The starting design was a 63-residue minibinder directed against a MobA-like NTP transferase domain-containing protein from Colwelliaceae. All structures and effects on binding were computational predictions, and none has been measured experimentally.

Target sequence: MSNHVALVLAAGFSKRYGSDKRLSGKNKPMILQCLDKICAHYKHVFVIHRHQDDALIDLINANQATLIPAPLENIGIGTSIATGVRKIEQSIATIDSISIFLADMPFIQFESISAVIKQANPNSIVRPVFNHQSGHPVCFGKFFFPALKALSGDNGAMSIIKNNRPAFVEIEVSDEGVIADIDLTEHWPSQSK

Starting binder sequence: PPRIHRFPTPEAYRAYQARRRAGNRARFGPDAAAILRERRARSPRSIFGVADINDRFAEDDDQ

Predicted starting complex, target first:
């Protein structure tokens, strides 16, 4: 049977105005809003967080997600992805894909995540697109795990997509949440609940 | 049912990107690329910060 895993990137730094964007939210911390939708679709959810991140750790129930501390060295998005993929592979024997979610995008609808999972397979890279804009999550089949583990520093996953375009799949969705972070959603009243 | 796009050749990928640019121009006018770049730049707290902006707009640089 297919085994699709979610990796939530939450190690980013949020020092503007001294607030932690991942923990903000009118009615619910943003990271928990993300996890509600992700945990509804994935049996196995991993969250990579800052090495010392007590506030986030205290919010996340161990039953919702497995927490991964980011390394103290080579801080950056590539290092976070590589660390997460290695830990997932050590923890789960059989994996068909890893979907990478951003912790500051809580408005992705359940239906969009389902559409990505439906196309997920070991040999594809799957992304949603809304109104001609590519979004998140980005799902990498297991064939690409070696390339994900080779990322480091601030290098993101874009080079993997560019180097493997025949494996790339985009799915049209009617969900602006796939391209919107928290700042963009102030114009969507139905999302502010 | 959602429409699915695949890119078996570089030509298919370039054609898709051209349609994407045309669609964005229809929505936002002739300054669409600048408008979209500015909208993404005002969200500096993404853990995909600069990389996420590049990821979303890297195909535009292939044009």
């Amino acid at each position: 049977m297919s085994n699709h895993v979610a990796l939530v990137l939450a190690a980013g730094f949020s020092k503007r105005y001294g607030s932690d964007k991942r923990l903000s939210g009118k009615n619910k911390p943003m990271i928990l809003q993300c996890l509600d939708k992700i945990c509804a679709h994935y049996k196995h959810v991993f969250v990579i967080h800052r090495h010392q991140d007590d506030a986030l750790i205290d919010l996340i129930n161990a039953n919702q997600a497995t927490l991964i501390p980011a390394p103290l060295e080579n801080i950056g998005i590539g290092t976070s992805i590589a660390t997460g993929v290695r830990k997932i592979e050590q923890s789960i024997a059989t994996i068909d894909s890893i979907s990478i979610f951003l912790a500051d995008m809580p408005f992705i609808q359940f239906e969009s995540i389902s559409a990505v999972i439906k196309q997920a397979n070991p040999n594809s890279i799957v992304r949603p697109v809304f109104n001609h804009q590519s979004g998140h999550p980005v799902c990498f089949g297991k064939f690409f795990f070696p390339a994900l583990k080779a990322l480091s520093g601030d290098n993101g996953a874009m080079s993997i997509i560019k180097n493997n375009r025949p494996a790339f799949v985009e799915i049209e969705v009617s969900d602006e949440g796939v391209i919107a972070d928290i700042d963009l959603t102030e114009h969507w009243p139905s999302q502010s609940k | 049912p959602p429409r699915i796009h695949r890119f078996p050749t570089p030509e298919a990928y370039r054609a898709y990107q051209a349609r994407r640019r045309a669609g964005n121009r229809a929505r936002f006018g002739p300054d669409a690329a600048a408008i979209l770049r500015e909208r993404r730049a005002r969200s500096p707290r993404s853990i995909f910060g600069v990389a996420d902006i590049n990821d979303r707009f890297a195909e535009d640089d292939d044009q």

The binder's N-terminal segment ran alongside a target strand, with R3 and H5 making backbone hydrogen bonds to the target's E172 and E170. Helix 1 lay against target residues R165, E170, H132 and N131. From the loop between helices 2 and 3, I47 and F48 reached into a largely hydrophobic target patch that included I77, I81 and L102, while D55 in helix 3 formed a salt bridge with the target's R127. Each variant was compared with the incumbent, the best design up to that point. Below, residues numbered above 63 belong to the target, and lower numbers to the binder unless stated otherwise.

The first variant, R19Q+R45L, replaced arginines that only grazed the target, R19 in helix 1 at H132 and loop residue R45 at the target's F13 and D104. It was expected to bind about as well as the incumbent. In a shifted pose, Q19 remained peripheral and L45 packed on the target's M30 and I182, while I47 lost contact with L102. One hydrophobic contact may simply have been traded for another.

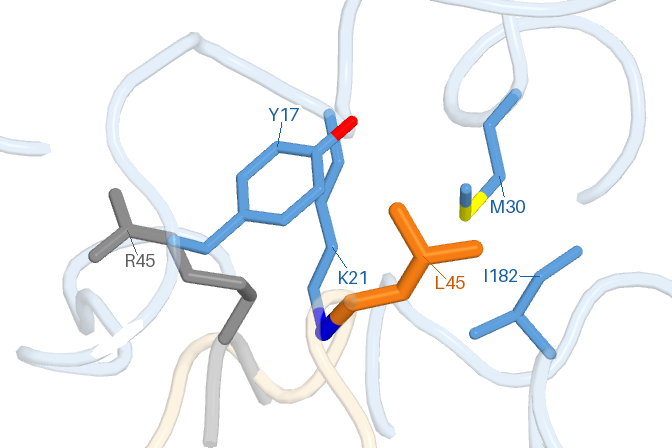
R45L near target residues M30 and I182, with the old side chain in gray, the new one in orange and the target's residues in blue. The close-ups each come from a single predicted structure, whose polar contacts are dashed; some don't hold up in repeat predictions, and the text doesn't count them.

In R3D+R39Y+A51S, the outgoing R3 had paired with and packed on E172, R39 in helix 2 had brushed L184, and A51 in helix 3 had made no steady contact. This variant was expected to be a weaker binder and was set aside. Y39 packed on L184 and W188 and hydrogen-bonded to the L184 backbone, but I47 lost L102, and S51 stayed clear of the target. D3 kept the backbone pairing while placing a negative charge beside E172. Repulsion may have contributed, although the substitutions could not be separated.

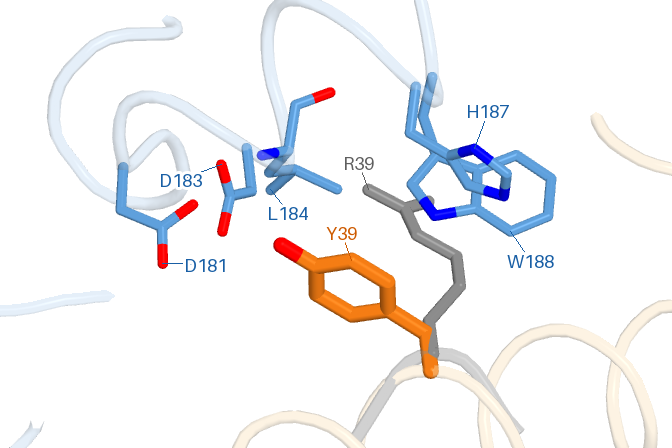
R39Y near target residues L184 and W188.

A51T+D52G+R56A altered helix 3, where A51 and D52 had no steady partners and R56 sat near the similarly charged R127. Predicted binding was essentially unchanged. T51 still made no lasting contact, G52 skimmed R127, and A56 lightly met M158, I161 and K162. Removing the like-charge pair brought no net benefit, perhaps because exposed arginines can move apart.

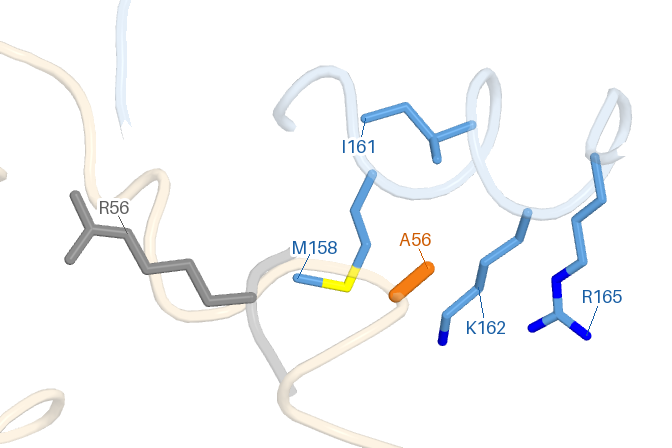
R56A near target residues M158, I161 and K162.

R3E+R56L changed the arginine lying on E172 together with the one near R127. Again, the variant was expected to be a comparable binder. L56 made only slight contact with R127, and E3 retained the backbone bond and packing despite facing a like charge. Because main-chain pairing does not require a particular side chain, position 3 could apparently tolerate an acid.

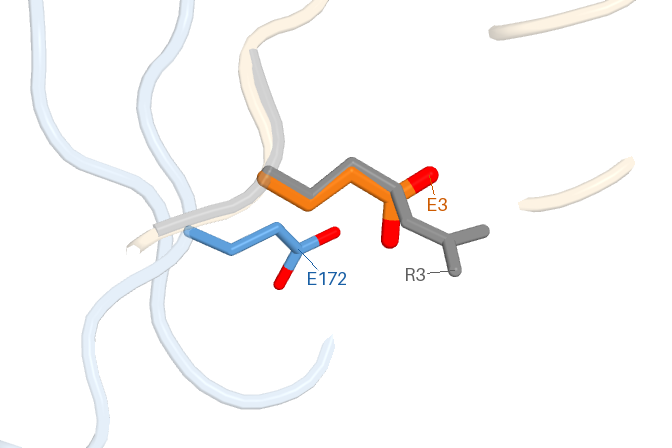
R3E beside the target's E172.

P2N+R42V+R45H replaced the proline packed on I171, a helix 2 arginine at the fringe of D183 and H187, and the loosely engaged R45. The models suggested no real change in binding. N2 kept I171 and added a hydrogen bond to the E172 backbone, H45 bonded to and packed on D104, and V42 had no steady contact. R27 also bonded to the N131 backbone. These polar bonds may have done little more than replace bonds to water.

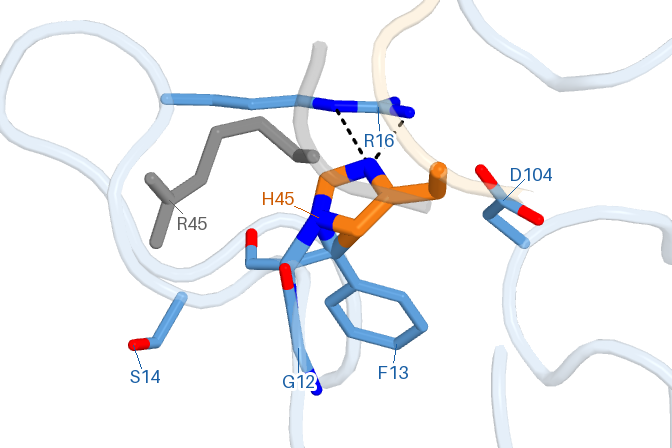
R45H near the target's F13 and D104.

P44D+D52Y+R56F combined a change at loop residue P44, which grazed the target's R16, with aromatic replacements for the unengaged D52 and for R56 near R127. Binding was expected to stay about level. D44 remained marginal, Y52 found no partner, and F56 only brushed R127, S134 and M158, although N24 gained a bond to the H132 backbone. The rings probably buried too little surface to matter.

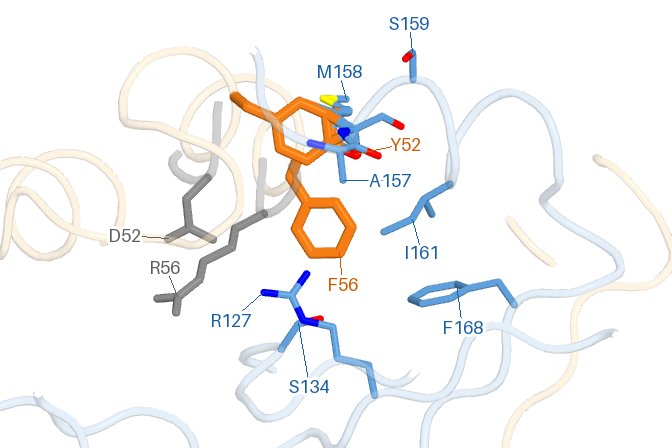
R56F and D52Y with target residues R127, S134 and M158.

In H5E+I47H+D52V, the old H5 had bonded to both E170 and E172, I47 had packed on the target's L9, I77 and L102, and D52 had been free of the target. A weaker binder was expected, and the incumbent stayed. The pose shifted, with H47 against the target's A11, G12 and I77 and V52 packed on I100, H136, V138 and F140. E5 kept the backbone pairing but exchanged a hydrogen bond to E172 for a like-charge encounter, and D55 left M158. An acid on the acidic strand and a polar ring in the hydrophobic patch were both plausible costs.

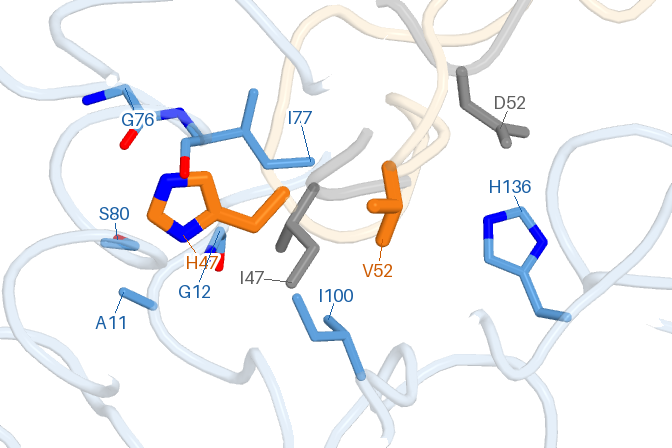
I47H and D52V with target residues A11, G12, I77, I100 and H136.

R3E+F7M+N24L changed R3 on E172, F7 on F168, and N24 in helix 1, which had lightly touched the target loop from N131 to Q133. The variant was expected to be a stronger binder and became the incumbent. In a shifted pose, E3 stayed paired with E172, M7 kept F168, L24 packed on H132, and R27 hydrogen-bonded to Q133 and the N131 backbone. Since R3E had earlier been part of a neutral variant, the gain more likely came from the other substitutions, perhaps through leucine seating helix 1 against the histidine ring.

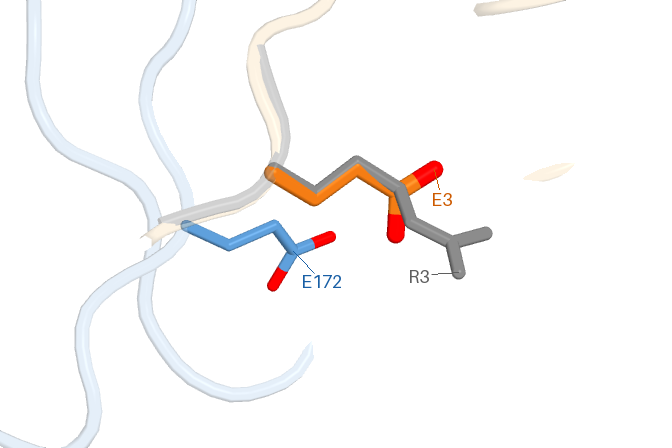
R3E next to target residue E172.

Y13V+Y16M replaced the helix 1 tyrosines, Y13 having packed on R165 and Y16 having packed on and hydrogen-bonded to E170. The result was expected to be a much weaker binder. No reliable pose emerged, so its contacts could not be read. Neither valine nor methionine offers a flat ring or a hydroxyl, and losing these may have unseated the helix.

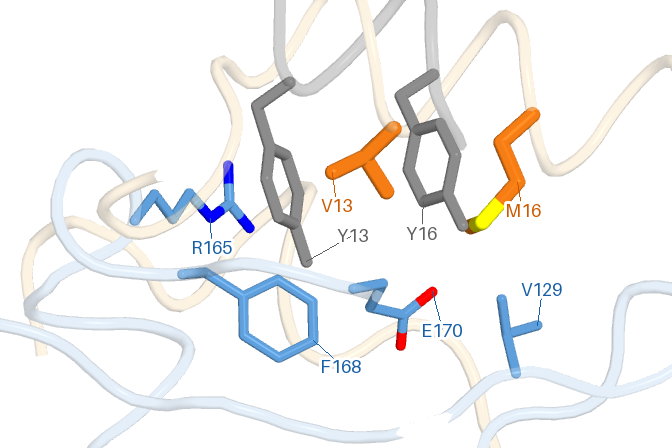
Y16M and Y13V with target residues V129, R165, F168 and E170.

R6D+R20G removed an N-terminal arginine that bonded to Q119 and packed on V169, and a helix 1 arginine that packed on H132 and bonded to its backbone. The models pointed to a stronger binder, and both substitutions were carried forward. D6 and G20 made only slight contact with the target, R27 lost its bonds to N131 and Q133, and R56 gained one to the H132 backbone. These mostly diminished contacts did not explain the improvement.

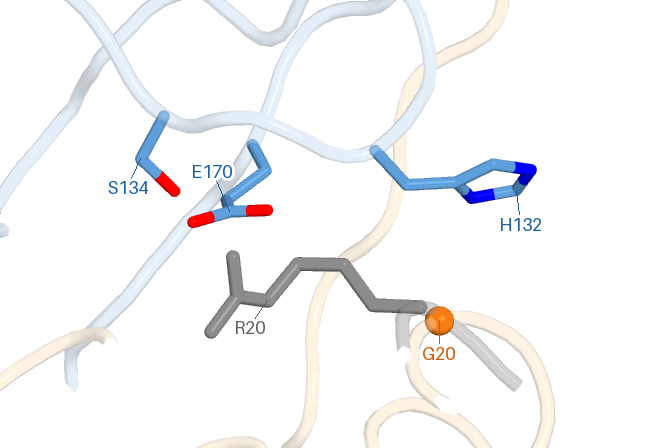
R20G near target residues H132, S134 and E170.

E3A+Y13L+F48T altered E3 on E172, Y13 on R165, and F48, which by then packed on V138, F140, A157, I161 and F168. It was expected to be a far weaker binder, and the complex could not be modelled with confidence. A small, polar threonine would probably leave the phenylalanine's hydrophobic site underfilled. Y13 had also been lost again, however, so the decline could not be assigned to F48T alone.

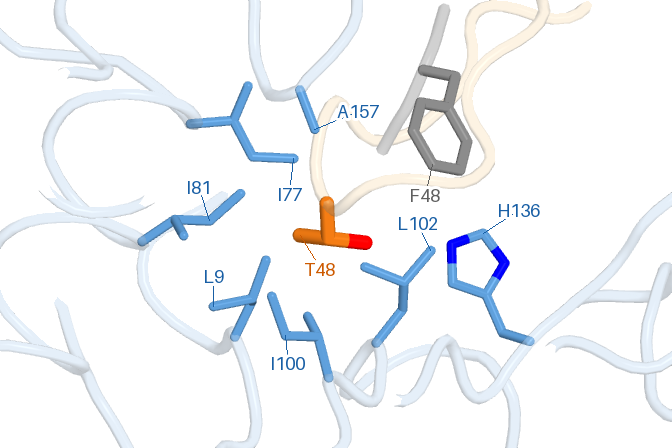
F48T with target residues I77, I81, L102, H136 and A157.

In E3V+G20R+R45S, the outgoing E3 faced the like charge of E172, G20 grazed H132, and R45 had come to form salt bridges with D104 and D181. This variant was expected to be a stronger binder and took over as incumbent. V3 kept the backbone pairing without the repulsion, and valine generally suits an extended chain. The restored R20 packed on V129 and H132, bonded to H132 and formed a salt bridge with E172, while R27 recovered its bonds to N131 and Q133. S45 only brushed L102 and D104. Gains along the strand and helix 1 may have outweighed the lost salt bridges, although both removing and restoring R20 had now accompanied improvements.

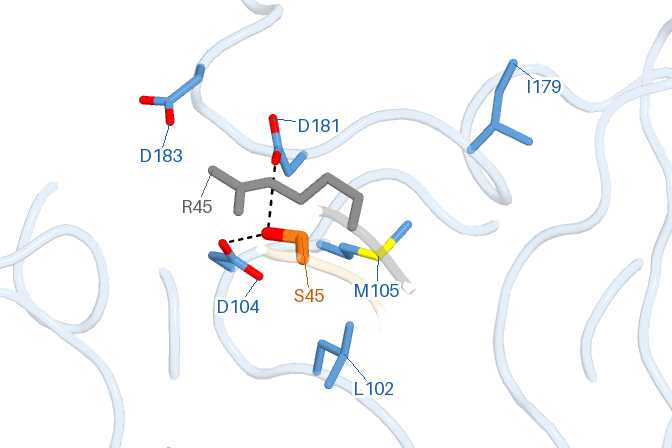
R45S near target residues L102, D104 and D181.

H5L+S45K+D52L replaced the histidine bonded to E170 and E172, the lightly engaged S45, and D52, which now formed a salt bridge with R127. A much weaker binder was expected, with no dependable pose. Leucine could preserve neither the side-chain hydrogen bond at position 5 nor the charge pair at position 52, so either loss may have mattered, and the part played by K45 was unresolved.

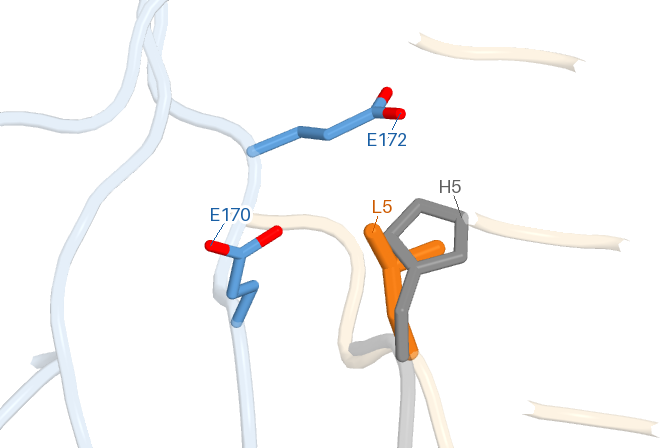
H5L beside target residues E170 and E172.

S45Y+S46A changed adjacent loop serines, the first skimming L102 and D104 and the second I77, L102 and H136. The variant was expected to be a weaker binder and was not kept. Y45 packed on the target's L9, A10, G12, L102 and D104 and bonded to the backbone of that glycine, A46 remained marginal, and D55 gained contact with K162. The added contacts did not account for the decline, although the rigid ring or the loss of the S46 hydroxyl might have strained the loop.

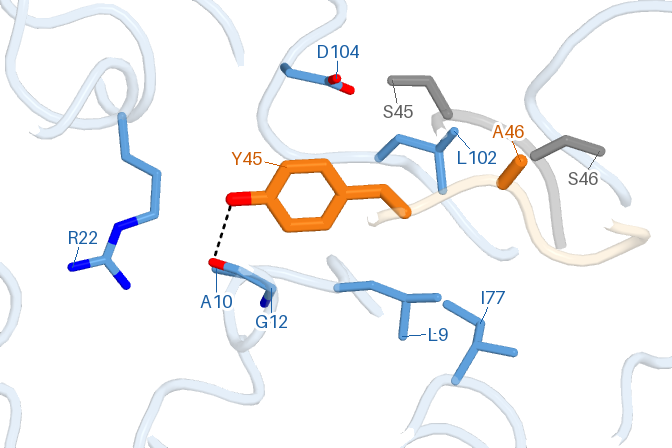
S45Y and S46A with the target's L9, G12, I77, L102 and D104.

H5K+R27A+L36P replaced H5 on the target strand, R27 with its bonds to N131 and Q133, and L36 in helix 2, which just reached Q133. It was expected to be a far weaker binder, and its placement was too uncertain to interpret. Lysine, though opposite in charge to E172, might not reproduce the histidine's fit. Alanine could not make the arginine's side-chain bonds, and proline may have disrupted helix 2.

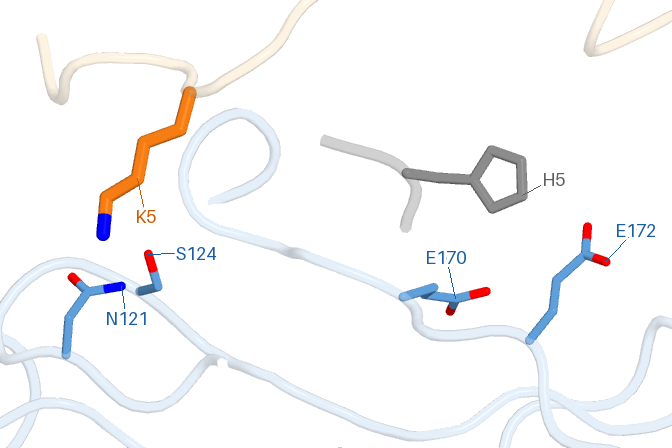
H5K near target residues E170 and E172.

The best design overall was thus the one produced by E3V+G20R+R45S, which differed from the start by R3V+R6D+F7M+N24L+R45S. It was expected to be a much stronger binder than the starting design, and its interface was modelled with confidence.

Final binder sequence: PPVIHDMPTPEAYRAYQARRRAGLRARFGPDAAAILRERRARSPSSIFGVADINDRFAEDDDQ

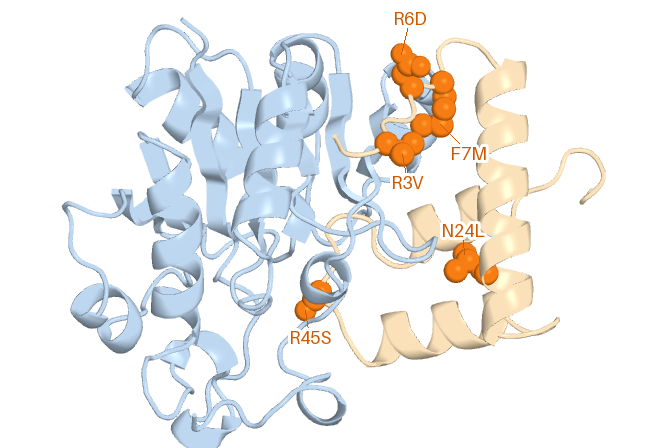
The whole final complex, with the target in pale blue, the binder in pale orange and the side chains that differ from the start as orange spheres.

Although no substitution was tested alone, the predictions favored an extended N-terminus paired with the target's E170 and E172, carrying valine at position 3, histidine at 5 and methionine at 7 against F168. In helix 1 they favored tyrosines at 13 and 16 against R165 and E170, leucine at 24 on H132, and arginines at 20 and 27 reaching E172 and the loop from N131 to Q133, though R20 was not indispensable. The hydrophobic patch was best served by I47 and F48, with a small serine nearby at 45, while D52 and D55 complemented R127 and R165. The predictions argued against replacing H5 or Y13, putting polar residues at 47 or 48, introducing proline into helix 2, and adding bulky side chains merely to gain contacts.